User: A phenylalanine in one of the target's loops is ringed by side chains from two helices of a 71-residue minibinder. The target is the bacillithiol system protein YtxJ from Gemmatimonadaceae, possibly just one domain of it.

Target: MQQLTSADDYDTLRELPLVLVYKHSSRCPISLIAYQEVAQLEEHHPDIPVFLVDVIDSRPVSRHVANETGVVHHSPQLILLVRGEPVWAVSHFDVRADELGGRLEALVG

Starting binder: NEEFREEYEDLTEEEAEEFLKYWIMLYFRAKRELKRHENSEQAELWREAFEEVKSKLRFFSAALEELEEAQ

Computed backbone of the complex, before any changes:
């Protein structure tokens, strides 16, 4: 997954048909658990781009995502955007590759 | 923790209350997850995750108390 470090990159990339935005804290054990799930999800669905936002090192981008989507900030958090609109968001221990993979397949199916 | 303050700065009293309620619920979820993974090769990571949840809970509790005292 590729990291976003500017609001301009987020504004450009959110317009794609399907985008996953993953908010991550690199020093947080909860985020480390969620990262493994997101990496597995990316491996099984390589045609859906996943963009990582470090919520500490790129806090302005993280706040920008929350403001633009209206999704209450959490980290870790995975947000599905469809043409820039948030369709769902999951946080912390709800970030589960097998369950989310099924939701992605249902959407594109 | 200074990183928590940076992540959650400018909280209103209402926001702090909502986050505290959320993190109380997450405390019990994390406790269940720790037990579920106690015999896995990642058991230590899950213990660290539970400690992080407790730390966040203390942070939001202190933040709410400070905001209430400022009133």
């Amino acid at each position: 997954m590729q990291q976003l470090t500017s609001a301009d990159d987020y504004d450009t990339l959110r317009e794609l048909p399907l985008v996953l935005v993953y908010k991550h804290s690199s020093r947080c054990p909860i985020s480390l658990i969620a990262y493994q799930e997101v990496a597995q999800l990316e491996e099984h669905h390589p045609d859906i781009p996943v963009f990582l936002v470090d919520v500490i090192d790129s806090r302005p981008v993280s706040r920008h995502v929350a403001n633009e989507t209206g999704v209450v900030h959490h980290s870790p958090q995975l947000i599905l955007l469809v043409r820039g609109e948030p369709v769902w968001a999951v946080s912390h221990f709800d970030v589960r590759a097998d369950e989310l993979g099924g939701r992605l397949e249902a959407l594109v199916g | 923790n200074e990183e928590f303050r940076e992540e959650y700065e400018d909280l209103t009293e209402e926001e702090a209350e909502e986050f505290l309620k959320y993190w109380i619920m997450l405390y019990f979820r994390a406790k269940r997850e720790l037990k579920r993974h106690e015999n896995s090769e990642q058991a230590e990571l899950w213990r660290e995750a539970f400690e992080e949840v407790k730390s966040k809970l203390r942070f939001f509790s202190a933040a709410l108390e400070e905001l209430e005292e400022a009133q």

Model: That residue is the target's F93. Binder helix 2 runs past it and the neighboring H92, helix 3 covers the target's P29, I30 and I33, and helix 1 and the following loop reach its R59 and H73. All structures and binding effects here are computed, not measured.

User: A30N replaces a helix 2 alanine lying against target F93. Which is predicted to bind more tightly, the mutant or its parent, the starting design?

Model: The parent, by far. The mutant has no reliable pose. A larger, polar side chain probably fits poorly so close to the ring.

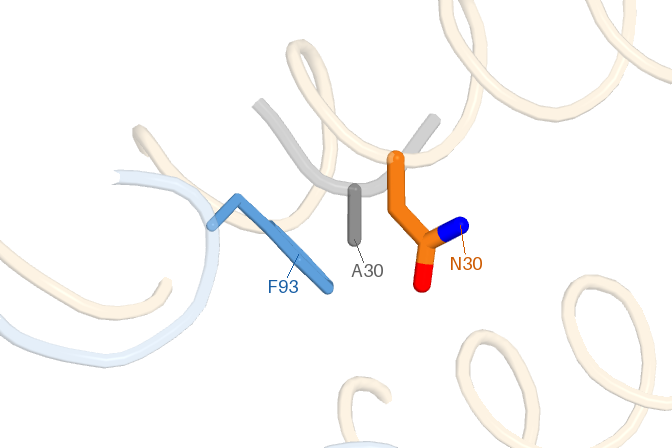
A30N beside target F93, with the old side chain gray, the new one orange and target residues blue. Throughout, dashed lines are the polar contacts of just the one model drawn; the text goes by what most predictions agree on, which may be fewer bonds.

User: L45, in helix 3, rests on target P29, L32 and I33. How would L45F change engagement?

Model: It weakens predicted engagement greatly, and no convincing pose emerges. A rigid ring may be unable to fit this nonpolar patch as leucine does.

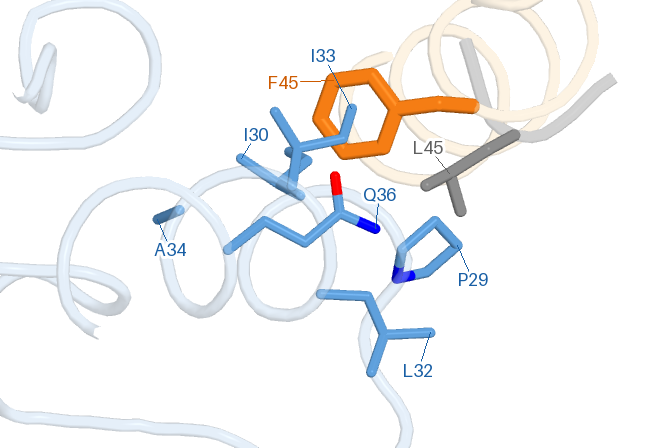
L45F laid onto the parent's pose, near target P29, I30, L32 and I33.

User: The loop residue Y8 leans on target H73. What does Y8F do to binding?

Model: It severely erodes modelled binding. F8 has no stable target contact, and helix 1 loses its salt bridge to target R27 and its contact with V55, though binder E6 gains a salt bridge to R59. The hydroxyl may help position this segment, but the contacts do not show how.

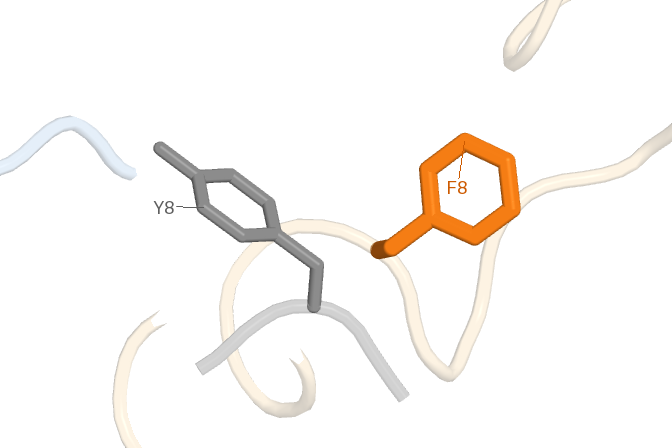
Y8F, with the parent laid onto the mutant's pose and no target residue close enough to draw.

User: E9, in the same loop, forms a salt bridge with target R59. Does E9V push affinity up or down?

Model: Neither, the predictions suggest. V9 only grazes target R59 and R63, so the salt bridge seems dispensable, as exposed ones often are. The parent stays.

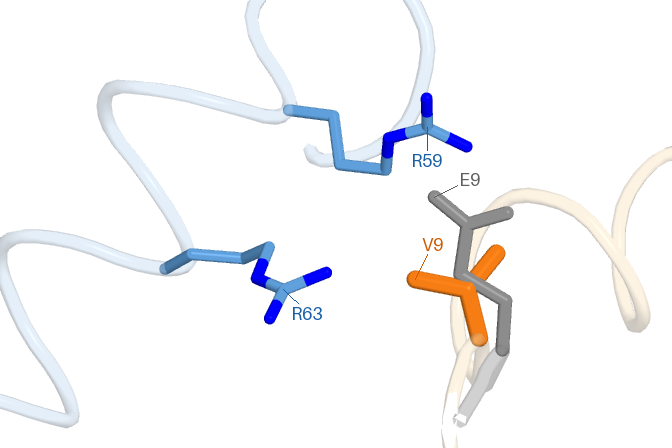
E9V near target R59 and R63.

User: L26, in helix 2, sits against target H92 and F93. How does L26R fare?

Model: Far worse in the predictions, with no dependable pose. Arginine likely forces a long, charged side chain into a spot suited to nonpolar packing.

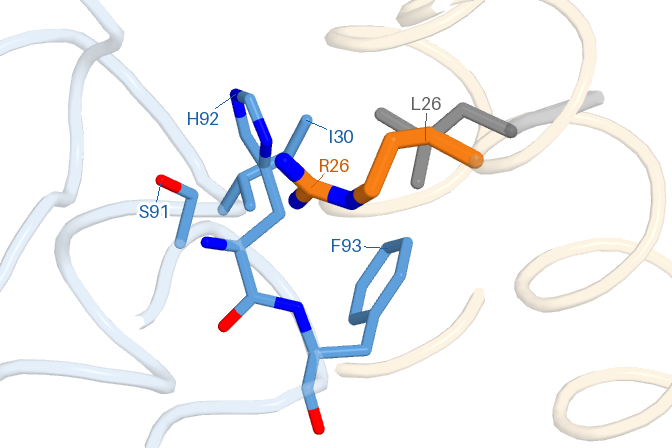
L26R laid onto the parent's pose, near target I30, H92 and F93.

User: F19, also in helix 2, contacts target V72 and H74. Does F19Y or the parent bind more tightly?

Model: F19Y is predicted to, and becomes the parent. Y19 keeps that packing and adds a hydrogen bond to the backbone of target H73, the likely source of the gain.

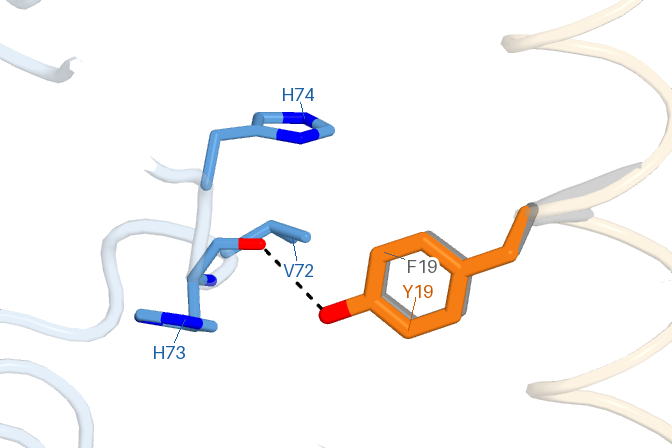
F19Y beside target V72, H73 and H74.

User: E7 touches target V55 and H73 and hydrogen-bonds to H73 and S75. Y8 leans on H73, and E52 lies over target C28, P29 and I30. How would E7V/Y8W/E52V change engagement?

Model: Computed engagement is much weaker. V7 retains only packing on H73, W8 has no lasting contact, and V52 leaves C28. Binder E3 picks up hydrogen bonds to H73 and S75, evidently without compensating. No single substitution can be blamed.

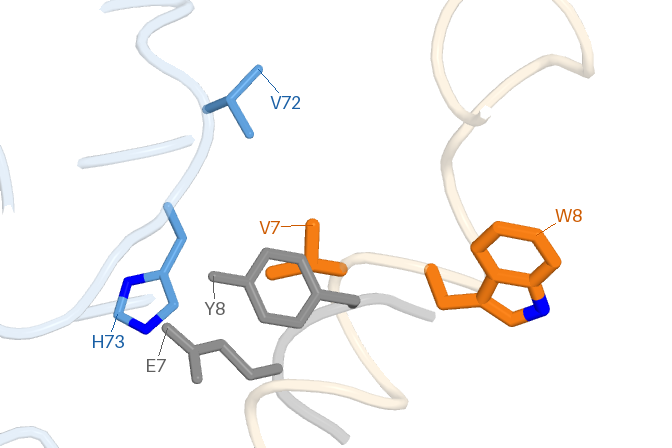
E7V and Y8W near target V72 and H73, with the parent laid onto the mutant's pose.

User: A49, in helix 3, sits on target P29 and I30. What does A49V do to binding?

Model: It erodes predicted binding. V49 additionally reaches target F93, but binder R29 loses its hydrogen bond to the F93 backbone and binder E33 loses contact with that residue. The extra bulk may disturb how helix 2 meets this loop.

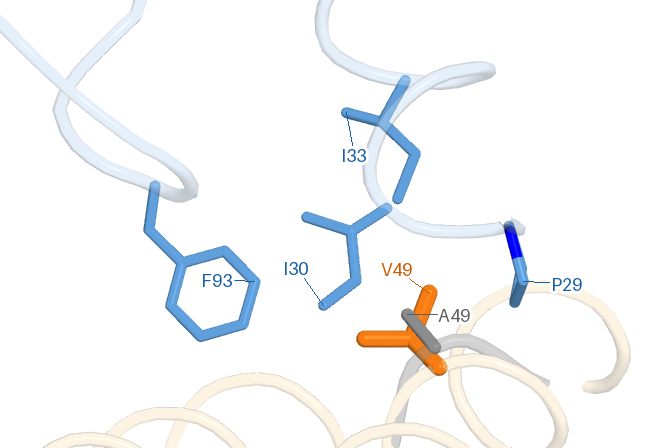
A49V among target P29, I30, I33 and F93.

User: Binder R36 lies near another positive charge, target R96. Does R36V move affinity up or down?

Model: Neither way, as modelled, so the parent is kept. V36 makes no persistent contact, while binder E7 gains one with target I56. Any repulsion between the arginines probably costs little.

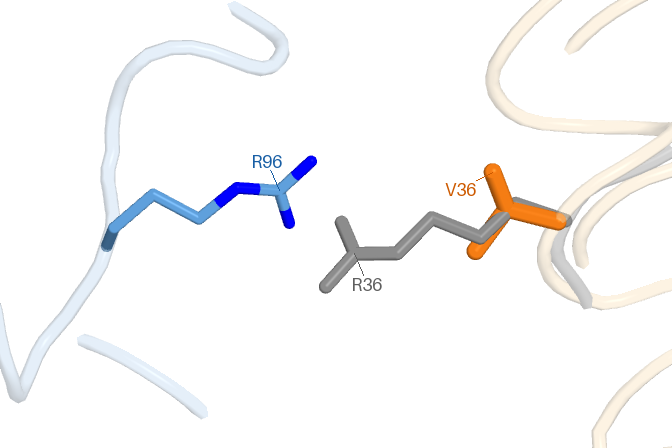
R36V near target R96.

User: E3 forms a salt bridge with target R27, Y22 packs against target H74 and H92 and hydrogen-bonds to H92, and E48 touches target P29. How does E3D/Y22T/E48A fare?

Model: It is predicted to fare better, and all three substitutions are carried forward. D3 merely brushes R27 and I56, T22 hardly reaches the histidines, and A48 stays on P29. Binder Y19 also leaves target V72, and binder E33 leaves F93. These thinner contacts do not explain the gain, and no one substitution can take the credit.

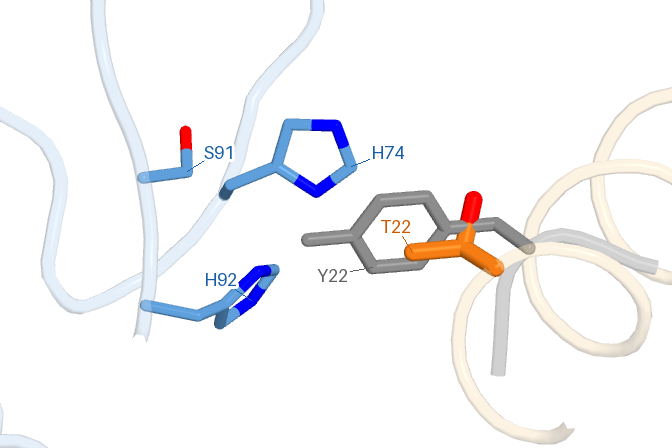
Y22T near target H74, S91 and H92.

User: E9 still touches target R59 and pairs with its charge. Which binds more tightly, E9A or the parent?

Model: They look equivalent in the predictions, and E9 stays. A9 hydrogen-bonds through its backbone to target R59 and R63, again suggesting that the glutamate is optional.

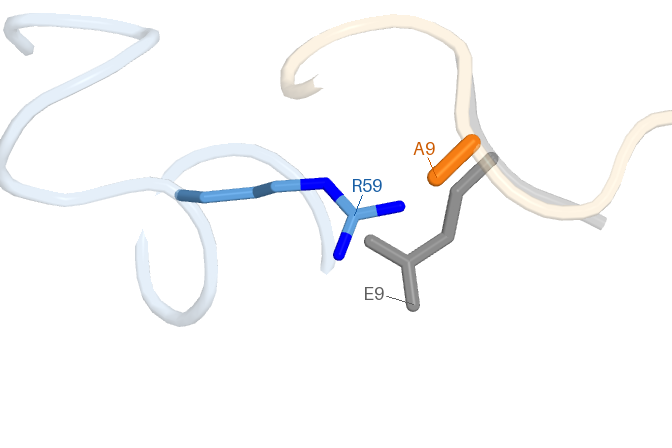
E9A beside target R59.

User: Y19 bonds to the target's H73 backbone and touches H74. R29 packs against target F93, bonds to its backbone and forms a salt bridge with D94. E52 covers target C28, P29 and I30. How would Y19H/R29Q/E52S change engagement?

Model: It sharply weakens modelled engagement. H19 scarcely reaches H73 and H74, Q29 keeps only the F93 packing, and S52 leaves C28. Binder E33 gains a salt bridge to target R96, but the shorter side chains plausibly give up too much together.

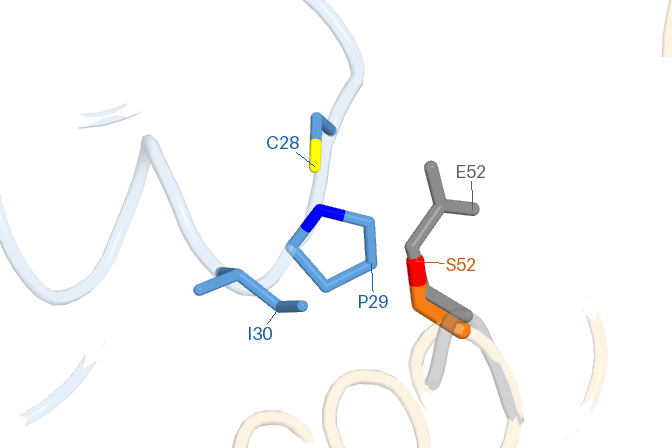
E52S beside target C28, P29 and I30.

User: E6 bonds through its backbone to target R59, E7 to target H73 and S75 by hydrogen bonds, and E52 lies along target C28 to I30. What does E6Q/E7T/E52F do to binding?

Model: It erodes predicted binding heavily. Q6 hydrogen-bonds to R59 and R63, and F52 keeps the same partners, but T7 makes only glancing contacts. Binder Y8 and E9 also let go of H73 and R59. Losing E7's bonds may contribute, though that change is not isolated.

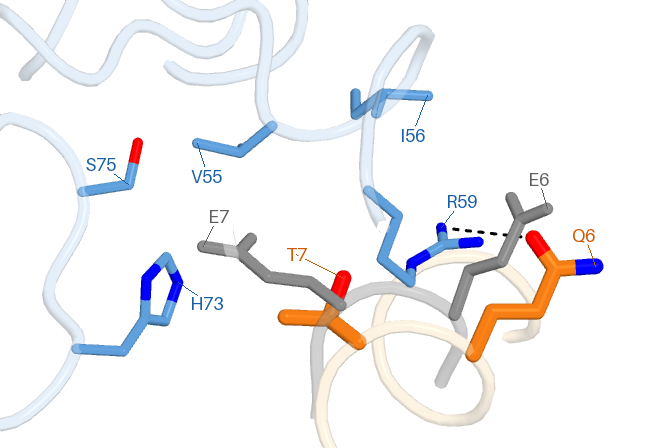
E6Q and E7T near target V55, I56, R59, H73 and S75.

User: L45N alters the leucine on target P29, L32 and I33. Does affinity go up or down?

Model: Down, by prediction. N45 keeps only I33, and binder Q42 loses its hydrogen bond to target Q36. Taken with L45F, this suggests that the patch needs both leucine's nonpolar surface and its shape.

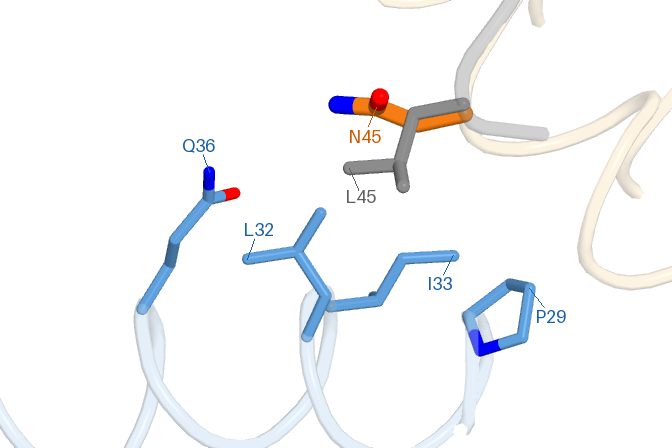
L45N beside target P29, L32, I33 and Q36.

User: Y19W replaces the tyrosine that touches target H74 and bonds to the H73 backbone. How does it fare?

Model: Much worse, as computed. W19 stays on H74 without the hydrogen bond, while binder E7 comes off target V55 and binder Y8 off H73. Phenylalanine also lacks that bond, so tryptophan's bulk may do additional harm by displacing its neighbors.

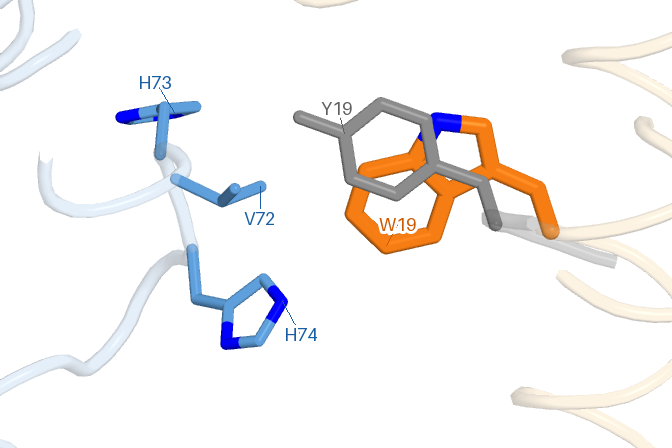
Y19W beside target V72, H73 and H74.

User: R58, in binder helix 3, has no regular contact with the target. Which binds more tightly, R58G or the parent?

Model: R58G, according to the predictions, and it becomes the parent. G58 makes no regular contact either, so the interface offers no explanation.

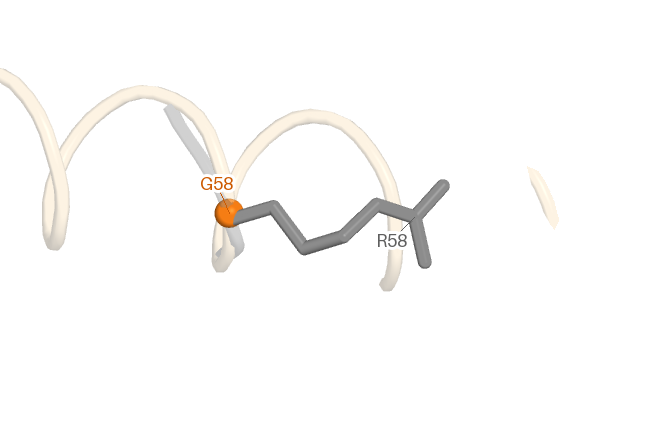
R58G, with no target residue close enough to draw.

User: L26 contacts target H92 and F93, A49 target P29 and I30, and E52 target C28 to I30. How would L26Q/A49V/E52K change engagement?

Model: Predicted engagement falls steeply. Q26 and K52 keep the same partners, and V49 adds target I33 and F93. Binder R29 loses its bond to the F93 backbone, as with A49V alone, and binder Q42 its bond to Q36. A polar residue at 26 or the reversed charge at 52 may deepen the loss.

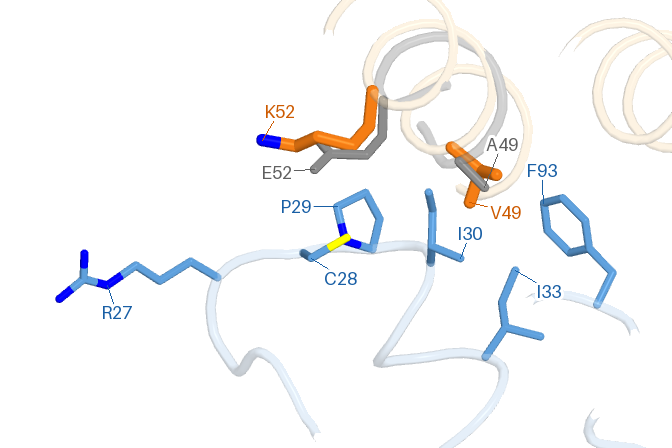
A49V and E52K near target C28, P29, I30, I33 and F93.

User: E7 touches target V55 and I56 and bonds to H73 and S75, E9 pairs with target R59, and W46 rests on target I33 and F93. What does E7N/E9Y/W46M do to binding?

Model: It erodes computed binding badly. N7 keeps the H73 bond but loses S75, Y9 packs on R59 and R63 and bonds to R63, and M46 retains tryptophan's partners. Since position 9 tolerates other substitutions, the shorter N7 or smaller M46 is a plausible cause, though tyrosine is not cleared.

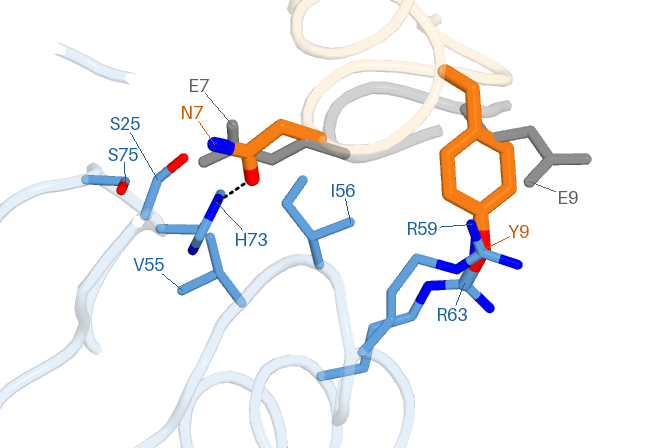
E7N and E9Y near target V55, I56, R59, R63, H73 and S75.

User: Binder E33 has no firm contact in this parent, R36 sits near target R96, and E52 covers target C28 to I30. Does E33W/R36Y/E52L push affinity up or down?

Model: Far down, in the model. Neither aromatic residue finds a stable contact, and L52 keeps the same partners. Binder R29 loses its bond to the target's F93 backbone, and binder V53 slips off F93. The new side chains may unsettle packing around that residue, but their effects cannot be separated.

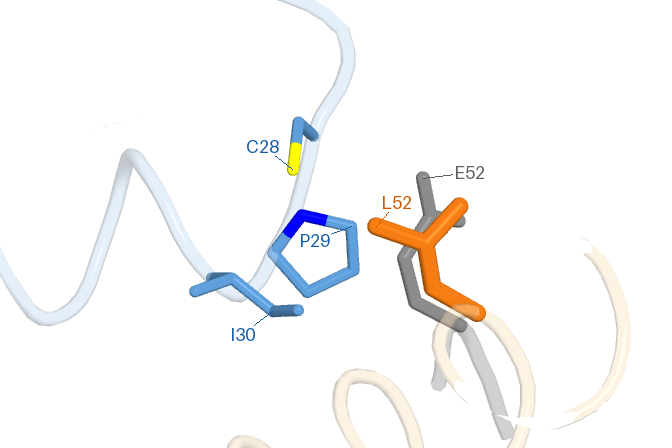
E52L beside target C28, P29 and I30.

User: Which design comes out best overall?

Model: The one carrying E3D/F19Y/Y22T/E48A/R58G. It is predicted to bind far better than the start, with a confidently modelled interface.

Final binder: NEDFREEYEDLTEEEAEEYLKTWIMLYFRAKRELKRHENSEQAELWRAAFEEVKSKLGFFSAALEELEEAQ

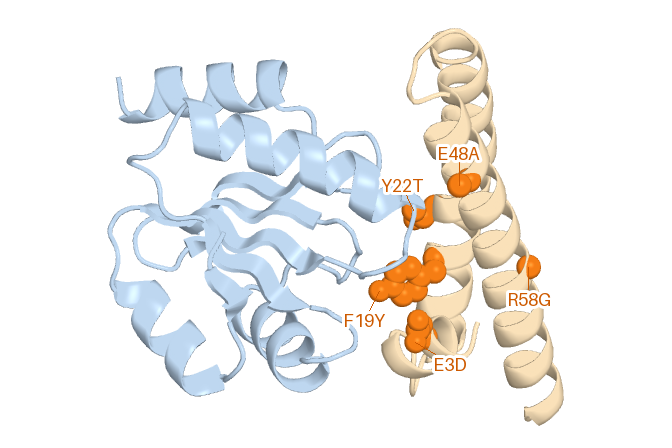
The final complex, with the target pale blue, the binder pale orange and side chains that differ from the start as orange spheres.

User: What does this target want from a binder?

Model: The predictions favor close nonpolar packing around the target's F93 and its P29, I30 and I33 patch. On the binder, that means leucine at 26 and 45 and alanine at 30 and 49, alongside W23, W46 and V53, which are not tested singly. At the target's H73, they favor tyrosine at binder position 19 for its backbone hydrogen bond, and tyrosine at 8.

Binder E7, R29 and E52 look worth keeping, although the evidence comes only from combined substitutions. Positions 9 and 36 tolerate small nonpolar residues. The predictions argue against added bulk at 30, 45 and 49, tryptophan at 19, and charged or polar replacements for the interface leucines.